# Designing a Binder for an ArsR Family Regulator

The target is an ArsR family transcriptional regulator from Oceanospirillales.

Target sequence: MNFAEIVTQQQRLLILQMLEQDAAYSHNEGVLQSGLQYMGHAISRDALRASMDWLSDVALITVSEMPGVGKIAKITARGLDVARGLTTVTGVARPQPGA

Starting binder sequence: METESEKVYKKRLRQLNRFIREAKREVKENGGDPASLRLLKVWKKAKRTHIRLWKQFLADQAAAAQ

Every structure and every binding effect described here is a computer prediction, not a laboratory measurement.

## Around the target's Phe3 and its neighbors

Verdict on Ser5Asp/His50Asn/Leu58Lys, made in the starting design? Detrimental, and by a large predicted margin. In the starting design, Ser5 on helix 1 hydrogen-bonds through its side chain to the backbone of the target's Phe3, and His50 on helix 2 packs against the same Phe3. Leu58 has no steady contact. With the swaps in, the model no longer settles on a trustworthy interface. Asn50 is smaller and has no aromatic ring to offer Phe3, which may contribute, but three swaps at once leave the blame shared. The starting design stays the best design so far.

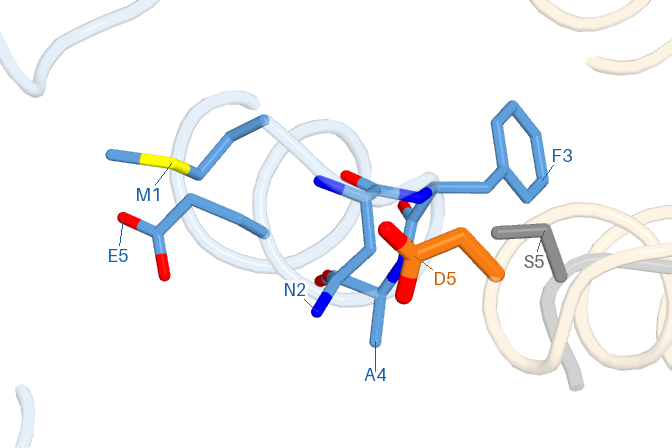
Close-up of Ser5Asp laid onto the earlier design's pose, old side chain gray and new one orange, with the target's Met1, Asn2, Phe3, Ala4 and Glu5 in blue. Each close-up shows one of several predicted models, with close polar atoms joined by dashes; the discussion ignores those that don't recur across predictions.

True or false: Arg12Phe/Val42Ala/Phe57Lys strengthens binding to the target. False; binding is predicted to get much weaker. Arg12 starts out hydrogen-bonded to the backbone of the target's Gly40 and to His41, Val42 packs on Tyr38, and Phe57 covers Asn2, Phe3 and Ile6. None of these contacts can be confirmed afterward, because the predicted pose is unreliable. A likely reason is swapped chemistry: Phe12 cannot make Arg12's side-chain hydrogen bonds, while Lys57 puts a charge where a greasy ring sat. The swaps are dropped.

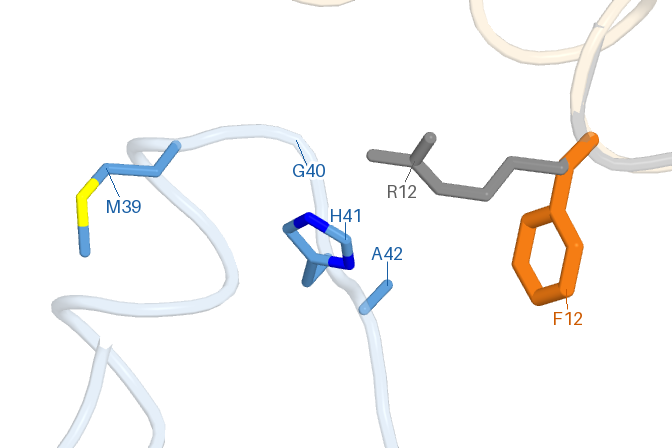
Close-up of Arg12Phe laid onto the earlier design's pose, with the target's Met39, Gly40, His41 and Ala42.

Real talk: is His50Tyr/Leu53Phe bad news for binding? Yes, predicted binding suffers, though less drastically than in the previous step. Both residues sit on helix 2. His50 packs on the target's Phe3, and Leu53 touches Phe3, Ile6 and Gln10. Both replacements are aromatic and bulkier than what they replace, so crowding is a reasonable guess, but the model gives no dependable interface to check it against. The best design so far is still the starting one.

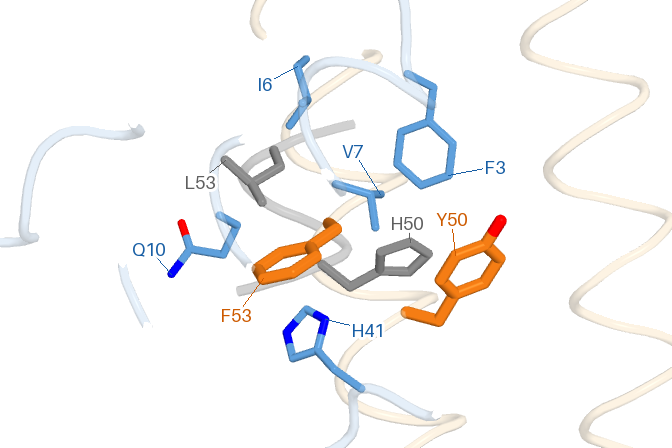
Close-up of Leu53Phe and His50Tyr, with the target's Phe3, Ile6, Val7, Gln10 and His41.

## Helix 1 and the Tyr38 side

Could Tyr9Phe/Phe19Met/Leu39Arg boost the binder's affinity for the target? Yes, it is predicted to boost binding, by a plain margin. Phe9 packs on the target's Phe3 just as Tyr9 did, position 19 has no steady contact before or after, and Arg39 packs on Tyr38 as Leu39 did. The contacts therefore look the same and don't explain the gain, nor can it be pinned on one swap. All three are carried forward into the new best design so far.

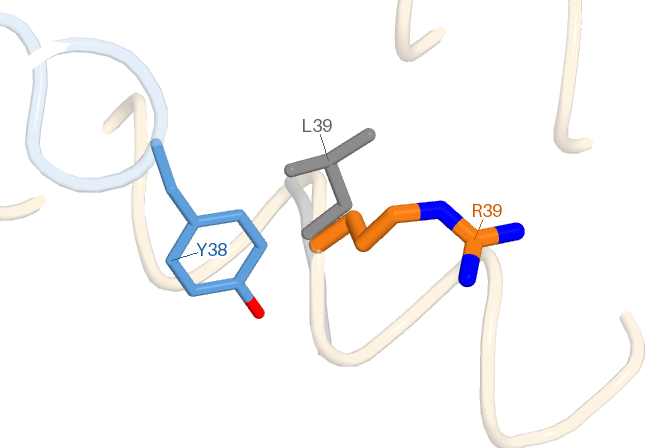
Close-up of Leu39Arg, with the target's Tyr38.

Verdict on Val8Thr/Arg12Lys/Phe57Leu? Detrimental, with a large predicted loss against the best design so far. Before the swaps, Val8 packs on the target's Ala4, Arg12 bonds with Gly40 and His41, and Phe57 covers Asn2, Phe3 and Ile6. Afterward, the interface can't be predicted with confidence. Leu57 is still greasy but lacks the aromatic ring, which may matter against Phe3. The other two swaps could be just as responsible, and none is kept.

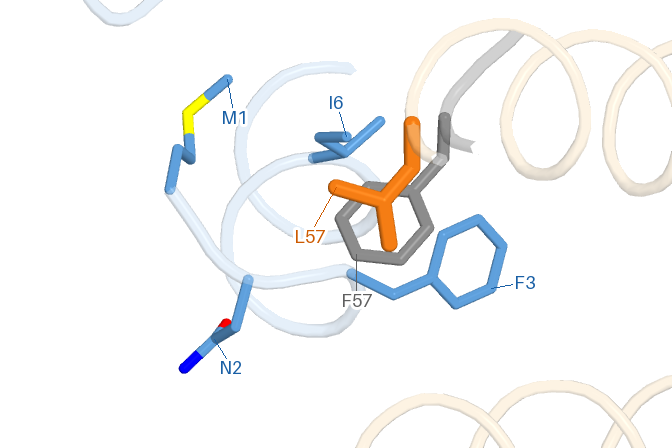
Close-up of Phe57Leu, with the target's Met1, Asn2, Phe3 and Ile6.

True or false: Ser5Val/Lys45His strengthens binding to the target. False; the prediction is much weaker binding. Ser5 hydrogen-bonds to the backbone of the target's Phe3, and Lys45 on helix 2 does the same kind of job at the backbone of Ala99. The new model is too uncertain to show what replaces them. Valine's side chain cannot hydrogen-bond at all, so losing the Phe3 link is a likely part of the trouble. Both swaps are discarded.

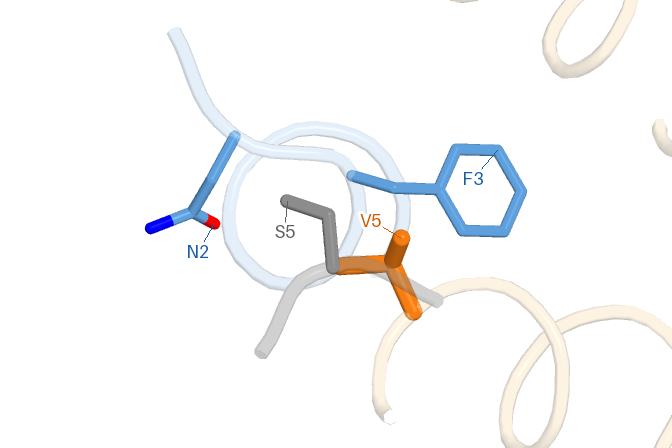
Close-up of Ser5Val, with the target's Asn2 and Phe3.

Real talk: is Val8Ala/Gln15Ile/Leu53Pro bad news for binding? Yes, predicted binding drops a long way. This time the lost contacts are visible. Ala8 no longer reaches the target's Ala4, Ile15 gives up Gln15's faint contacts with Gly40 and Ala42, and Pro53 only grazes Phe3, Ile6 and Gln10, where Leu53 packed firmly. Even the unswapped Arg39 loses its packing on Tyr38. Proline tends to disrupt a helix, which could explain damage beyond its own position. The best design so far is unchanged.

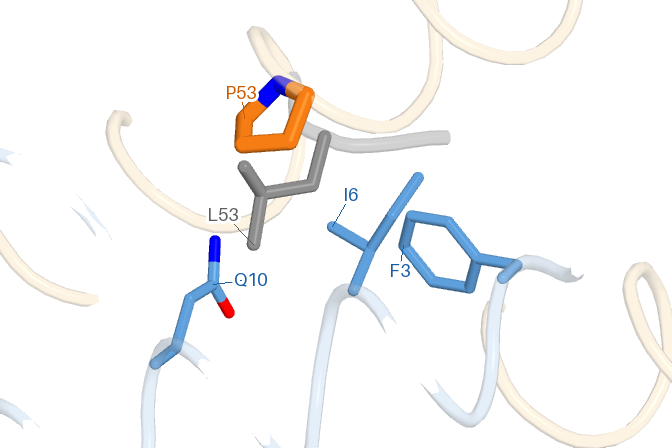
Close-up of Leu53Pro, with the target's Phe3, Ile6 and Gln10.

## Back to position 5, then across helix 2

Could Ser5Asp/Leu16Ile/Glu26Ala boost the binder's affinity for the target? Yes, binding is predicted to improve, by a plain margin. Asp5 keeps the hydrogen bond to the backbone of the target's Phe3 and now also packs on Asn2 and Phe3. Ile16 loses a faint touch on Gly40, and position 26 makes no steady contact either way. Elsewhere, Arg39 gains a hydrogen bond to the backbone of Tyr38, while Trp43 stops packing on Tyr38. Asp5's fuller contact may help, though its partners changed too. Ser5Asp also appeared in the first step, in different company, so that earlier loss need not be aspartate's fault. All three swaps are carried forward.

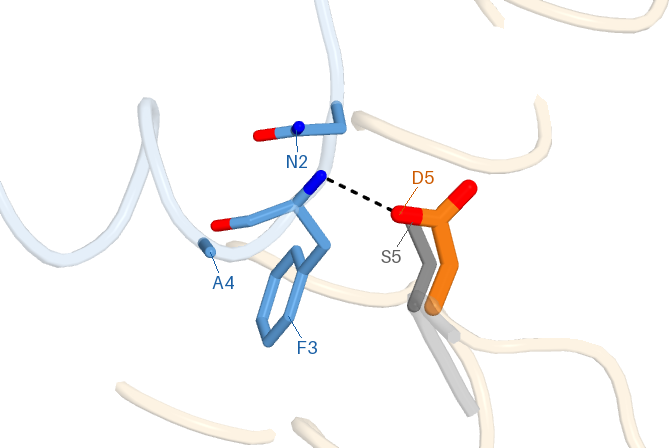
Close-up of Ser5Asp, with the target's Asn2, Phe3 and Ala4.

Verdict on Val42Ile/Lys45Leu/Trp54Lys? Detrimental, with predicted binding far below the best design so far. Val42 had packed on the target's Tyr38, Lys45 on Ala99 and Trp54 on Phe3. The variant has no pose worth reading contacts from. Lys54 trades a large aromatic ring for a charged chain beside Phe3, a plausible source of harm, but the swaps were never separated. None is kept.

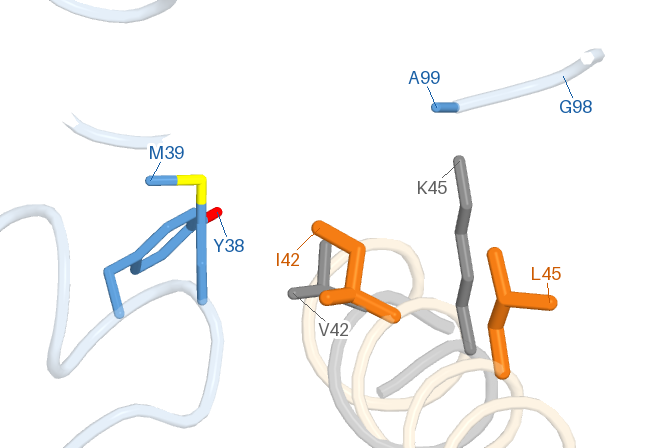
Close-up of Lys45Leu and Val42Ile laid onto the earlier design's pose, with the target's Tyr38, Met39, Gly98 and Ala99.

True or false: Arg12Glu/Ala46Leu/His50Asn strengthens binding to the target. False; binding is predicted to get much weaker. Arg12 holds the target's Gly40 backbone and His41, Ala46 lightly touches Met39 and Gly40, and His50 packs on Phe3. After the swaps, the modeled interface can't be trusted. Glu12 reverses the charge at a position rich in contacts, which probably hurts, although Leu46 and Asn50 may add to it. The best design so far stands.

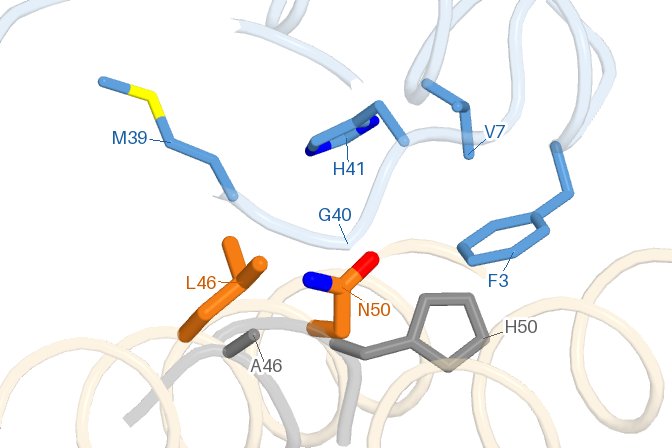
Close-up of Ala46Leu and His50Asn, with the target's Phe3, Val7, Met39, Gly40 and His41.

## The Gly40 loop and the ends of the site

Real talk: is Arg12Lys/Gln15Gly/Arg52Ala bad news for binding? Yes, predicted binding falls sharply. Yet Lys12 keeps the hydrogen bonds to the target's Gly40 backbone and His41, and packs on Val7 and His41. The visible losses lie elsewhere: Gln15's light touch on Ala42, Arg52's packing on Gln96, and Arg39's hydrogen bond to the Tyr38 backbone. These look small beside so large a drop, so the contacts explain it only in part. Glycine's flexibility within helix 1 may be another cost. Nothing is carried forward.

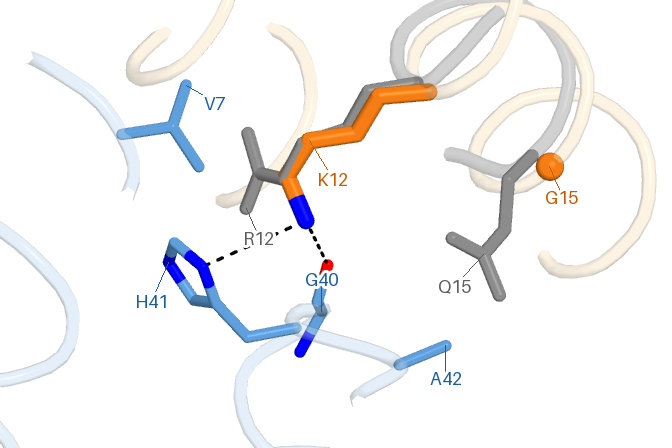
Close-up of Arg12Lys and Gln15Gly, with the target's Val7, Gly40, His41 and Ala42.

Could Asp5Val/Arg39Lys/His50Arg boost the binder's affinity for the target? No, it is predicted to weaken binding, and by a lot. Asp5 and Arg39 each hydrogen-bond to target backbone, at Phe3 and Tyr38 respectively, and His50 packs on Phe3. The prediction for the variant is too unsure to show any of this surviving. Val5 has no polar group to bond with Phe3's backbone, a fair suspect here as it was for the earlier Ser5Val. The swaps are dropped.

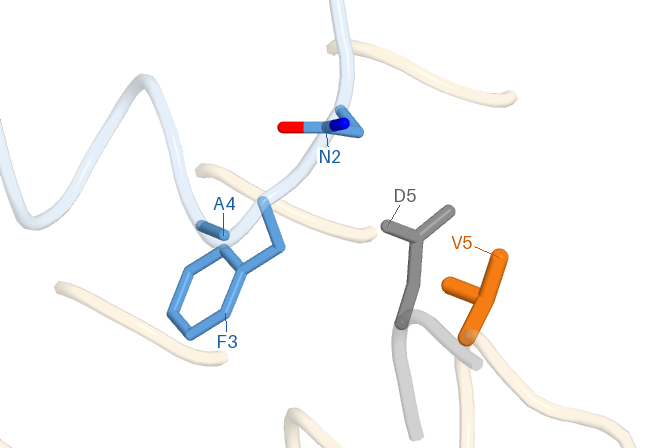
Close-up of Asp5Val laid onto the earlier design's pose, with the target's Asn2, Phe3 and Ala4.

Verdict on Ile16Ser/Arg39Ile/Phe57Ile? Detrimental, again by a large predicted margin. Ile16 has no steady contact to lose. Arg39 does, with its packing and backbone hydrogen bond at the target's Tyr38, and so does Phe57, which covers Asn2, Phe3 and Ile6. The new interface is left unresolved. Ile39 cannot form the hydrogen bond and Ile57 has no ring, so either could be costly. The best design so far remains in place.

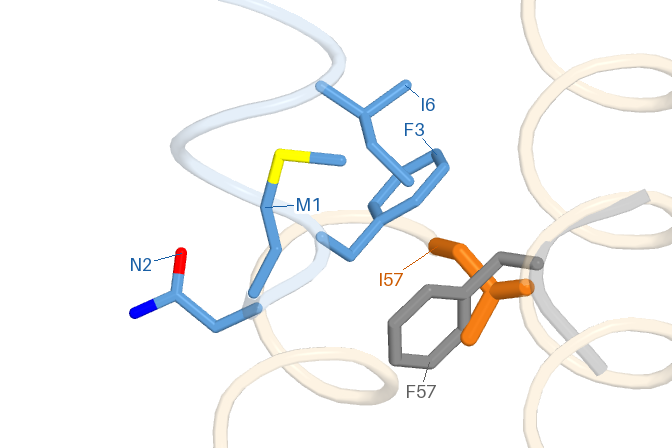
Close-up of Phe57Ile laid onto the earlier design's pose, with the target's Met1, Asn2, Phe3 and Ile6.

True or false: Arg12His/Arg39Phe/Phe57Tyr strengthens binding to the target. False; much weaker binding is predicted. Two arginines that hydrogen-bond to the target, Arg12 at Gly40 and His41 and Arg39 at Tyr38, are replaced together, and no clear pose emerges. Tyr57 keeps the aromatic ring but adds a polar hydroxyl beside Phe3 and Ile6. Losing Arg39's hydrogen bond is one likely cost, since Phe39's side chain can't make it. No swap is kept.

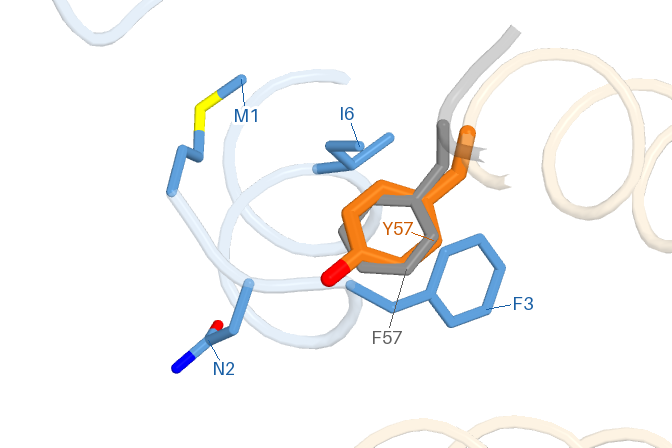
Close-up of Phe57Tyr, with the target's Met1, Asn2, Phe3 and Ile6.

## Where helix 2 meets Tyr38, Met39 and Gly40

Real talk: is Gln15Glu/Trp43Leu bad news for binding? No, good news: predicted binding rises by a large margin. On paper, the swapped residues give ground. Glu15 loses a light touch on the target's Ala42, and Leu43 brushes Tyr38, Met39 and Gly40 where Trp43 packed on Gly40. Their neighbors gain, though: Met19 now packs on Gly40, and Arg39 adds a hydrogen bond to the backbone of Gln37. Perhaps the smaller Leu43 makes room for them. Both swaps are carried forward.

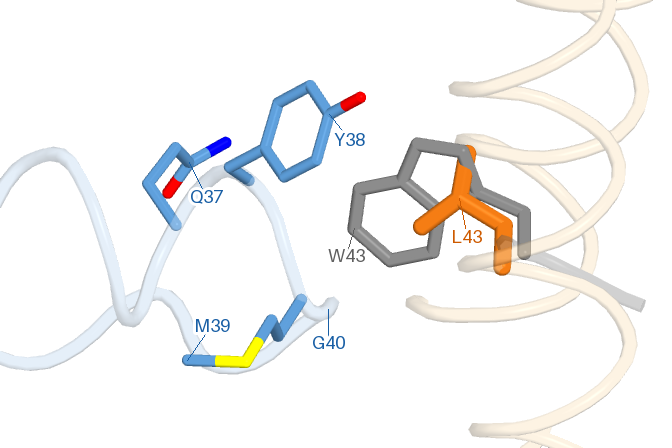
Close-up of Trp43Leu, with the target's Gln37, Tyr38, Met39 and Gly40.

Could Ala46Val/Arg52Lys/Leu53Val boost the binder's affinity for the target? No, binding is predicted to weaken, by a plain margin. Val46 does gain packing on the target's Met39. Against that, Lys52 loses a faint contact with Gln96, and Val53 holds only Phe3 where Leu53 also reached Ile6 and Gln10. Valine's shorter side chain probably accounts for that lost reach. The swaps are not kept.

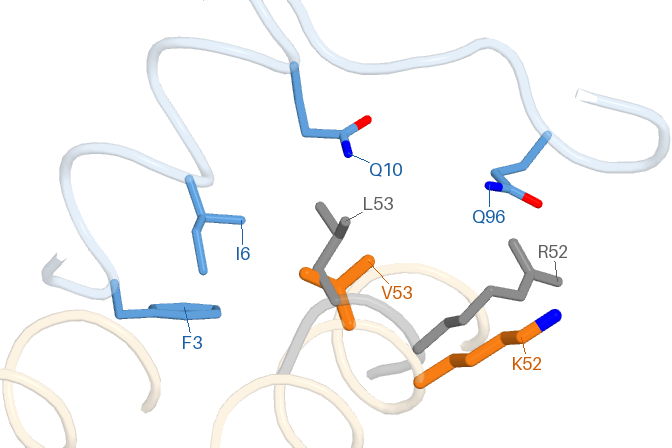
Close-up of Leu53Val and Arg52Lys, with the target's Phe3, Ile6, Gln10 and Gln96.

## The whole interface

The overall best is the design with Gln15Glu/Trp43Leu added to the earlier gains, predicted to bind far better than the start.

Final binder sequence: METEDEKVFKKRLREINRMIREAKRAVKENGGDPASLRRLKVLKKAKRTHIRLWKQFLADQAAAAQ

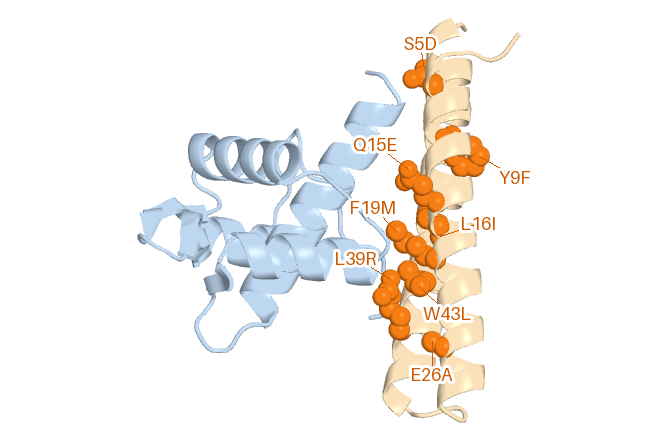
The whole final complex, target pale blue and binder pale orange, with the side chains that differ from the start shown as orange spheres.

## What this target wants from a binder

The predictions favor a greasy, largely aromatic cover over the target's Phe3. In the final model, binder residues Val8, Phe9, His50, Leu53, Trp54 and Phe57 all pack there. Keep Phe57: lysine, leucine, isoleucine and tyrosine all appeared in losing sets. Keep Leu53 too, since proline and valine visibly lost contact and phenylalanine fared no better. His50 has no successful substitute so far.

Position 5 favors a side chain that can hydrogen-bond to Phe3's backbone. Aspartate is in the final design, while valine sat in a losing set both times it was tried.

Arginine is the safest choice at position 12, facing Gly40 and His41. Even lysine, which kept those contacts once, came with large predicted losses. At position 39, arginine serves the backbone of Gln37 and Tyr38, and lysine, isoleucine and phenylalanine all sat in losing sets. Near Gly40, leucine at position 43 looks better than tryptophan, at least alongside Glu15.

The predictions also advise against lysine in place of the aromatic rings at positions 54 and 57, proline within helix 2, and greasy side chains where a hydrogen bond is needed. Hold all this with some doubt: every swap was tried in company, so no position has been tested alone.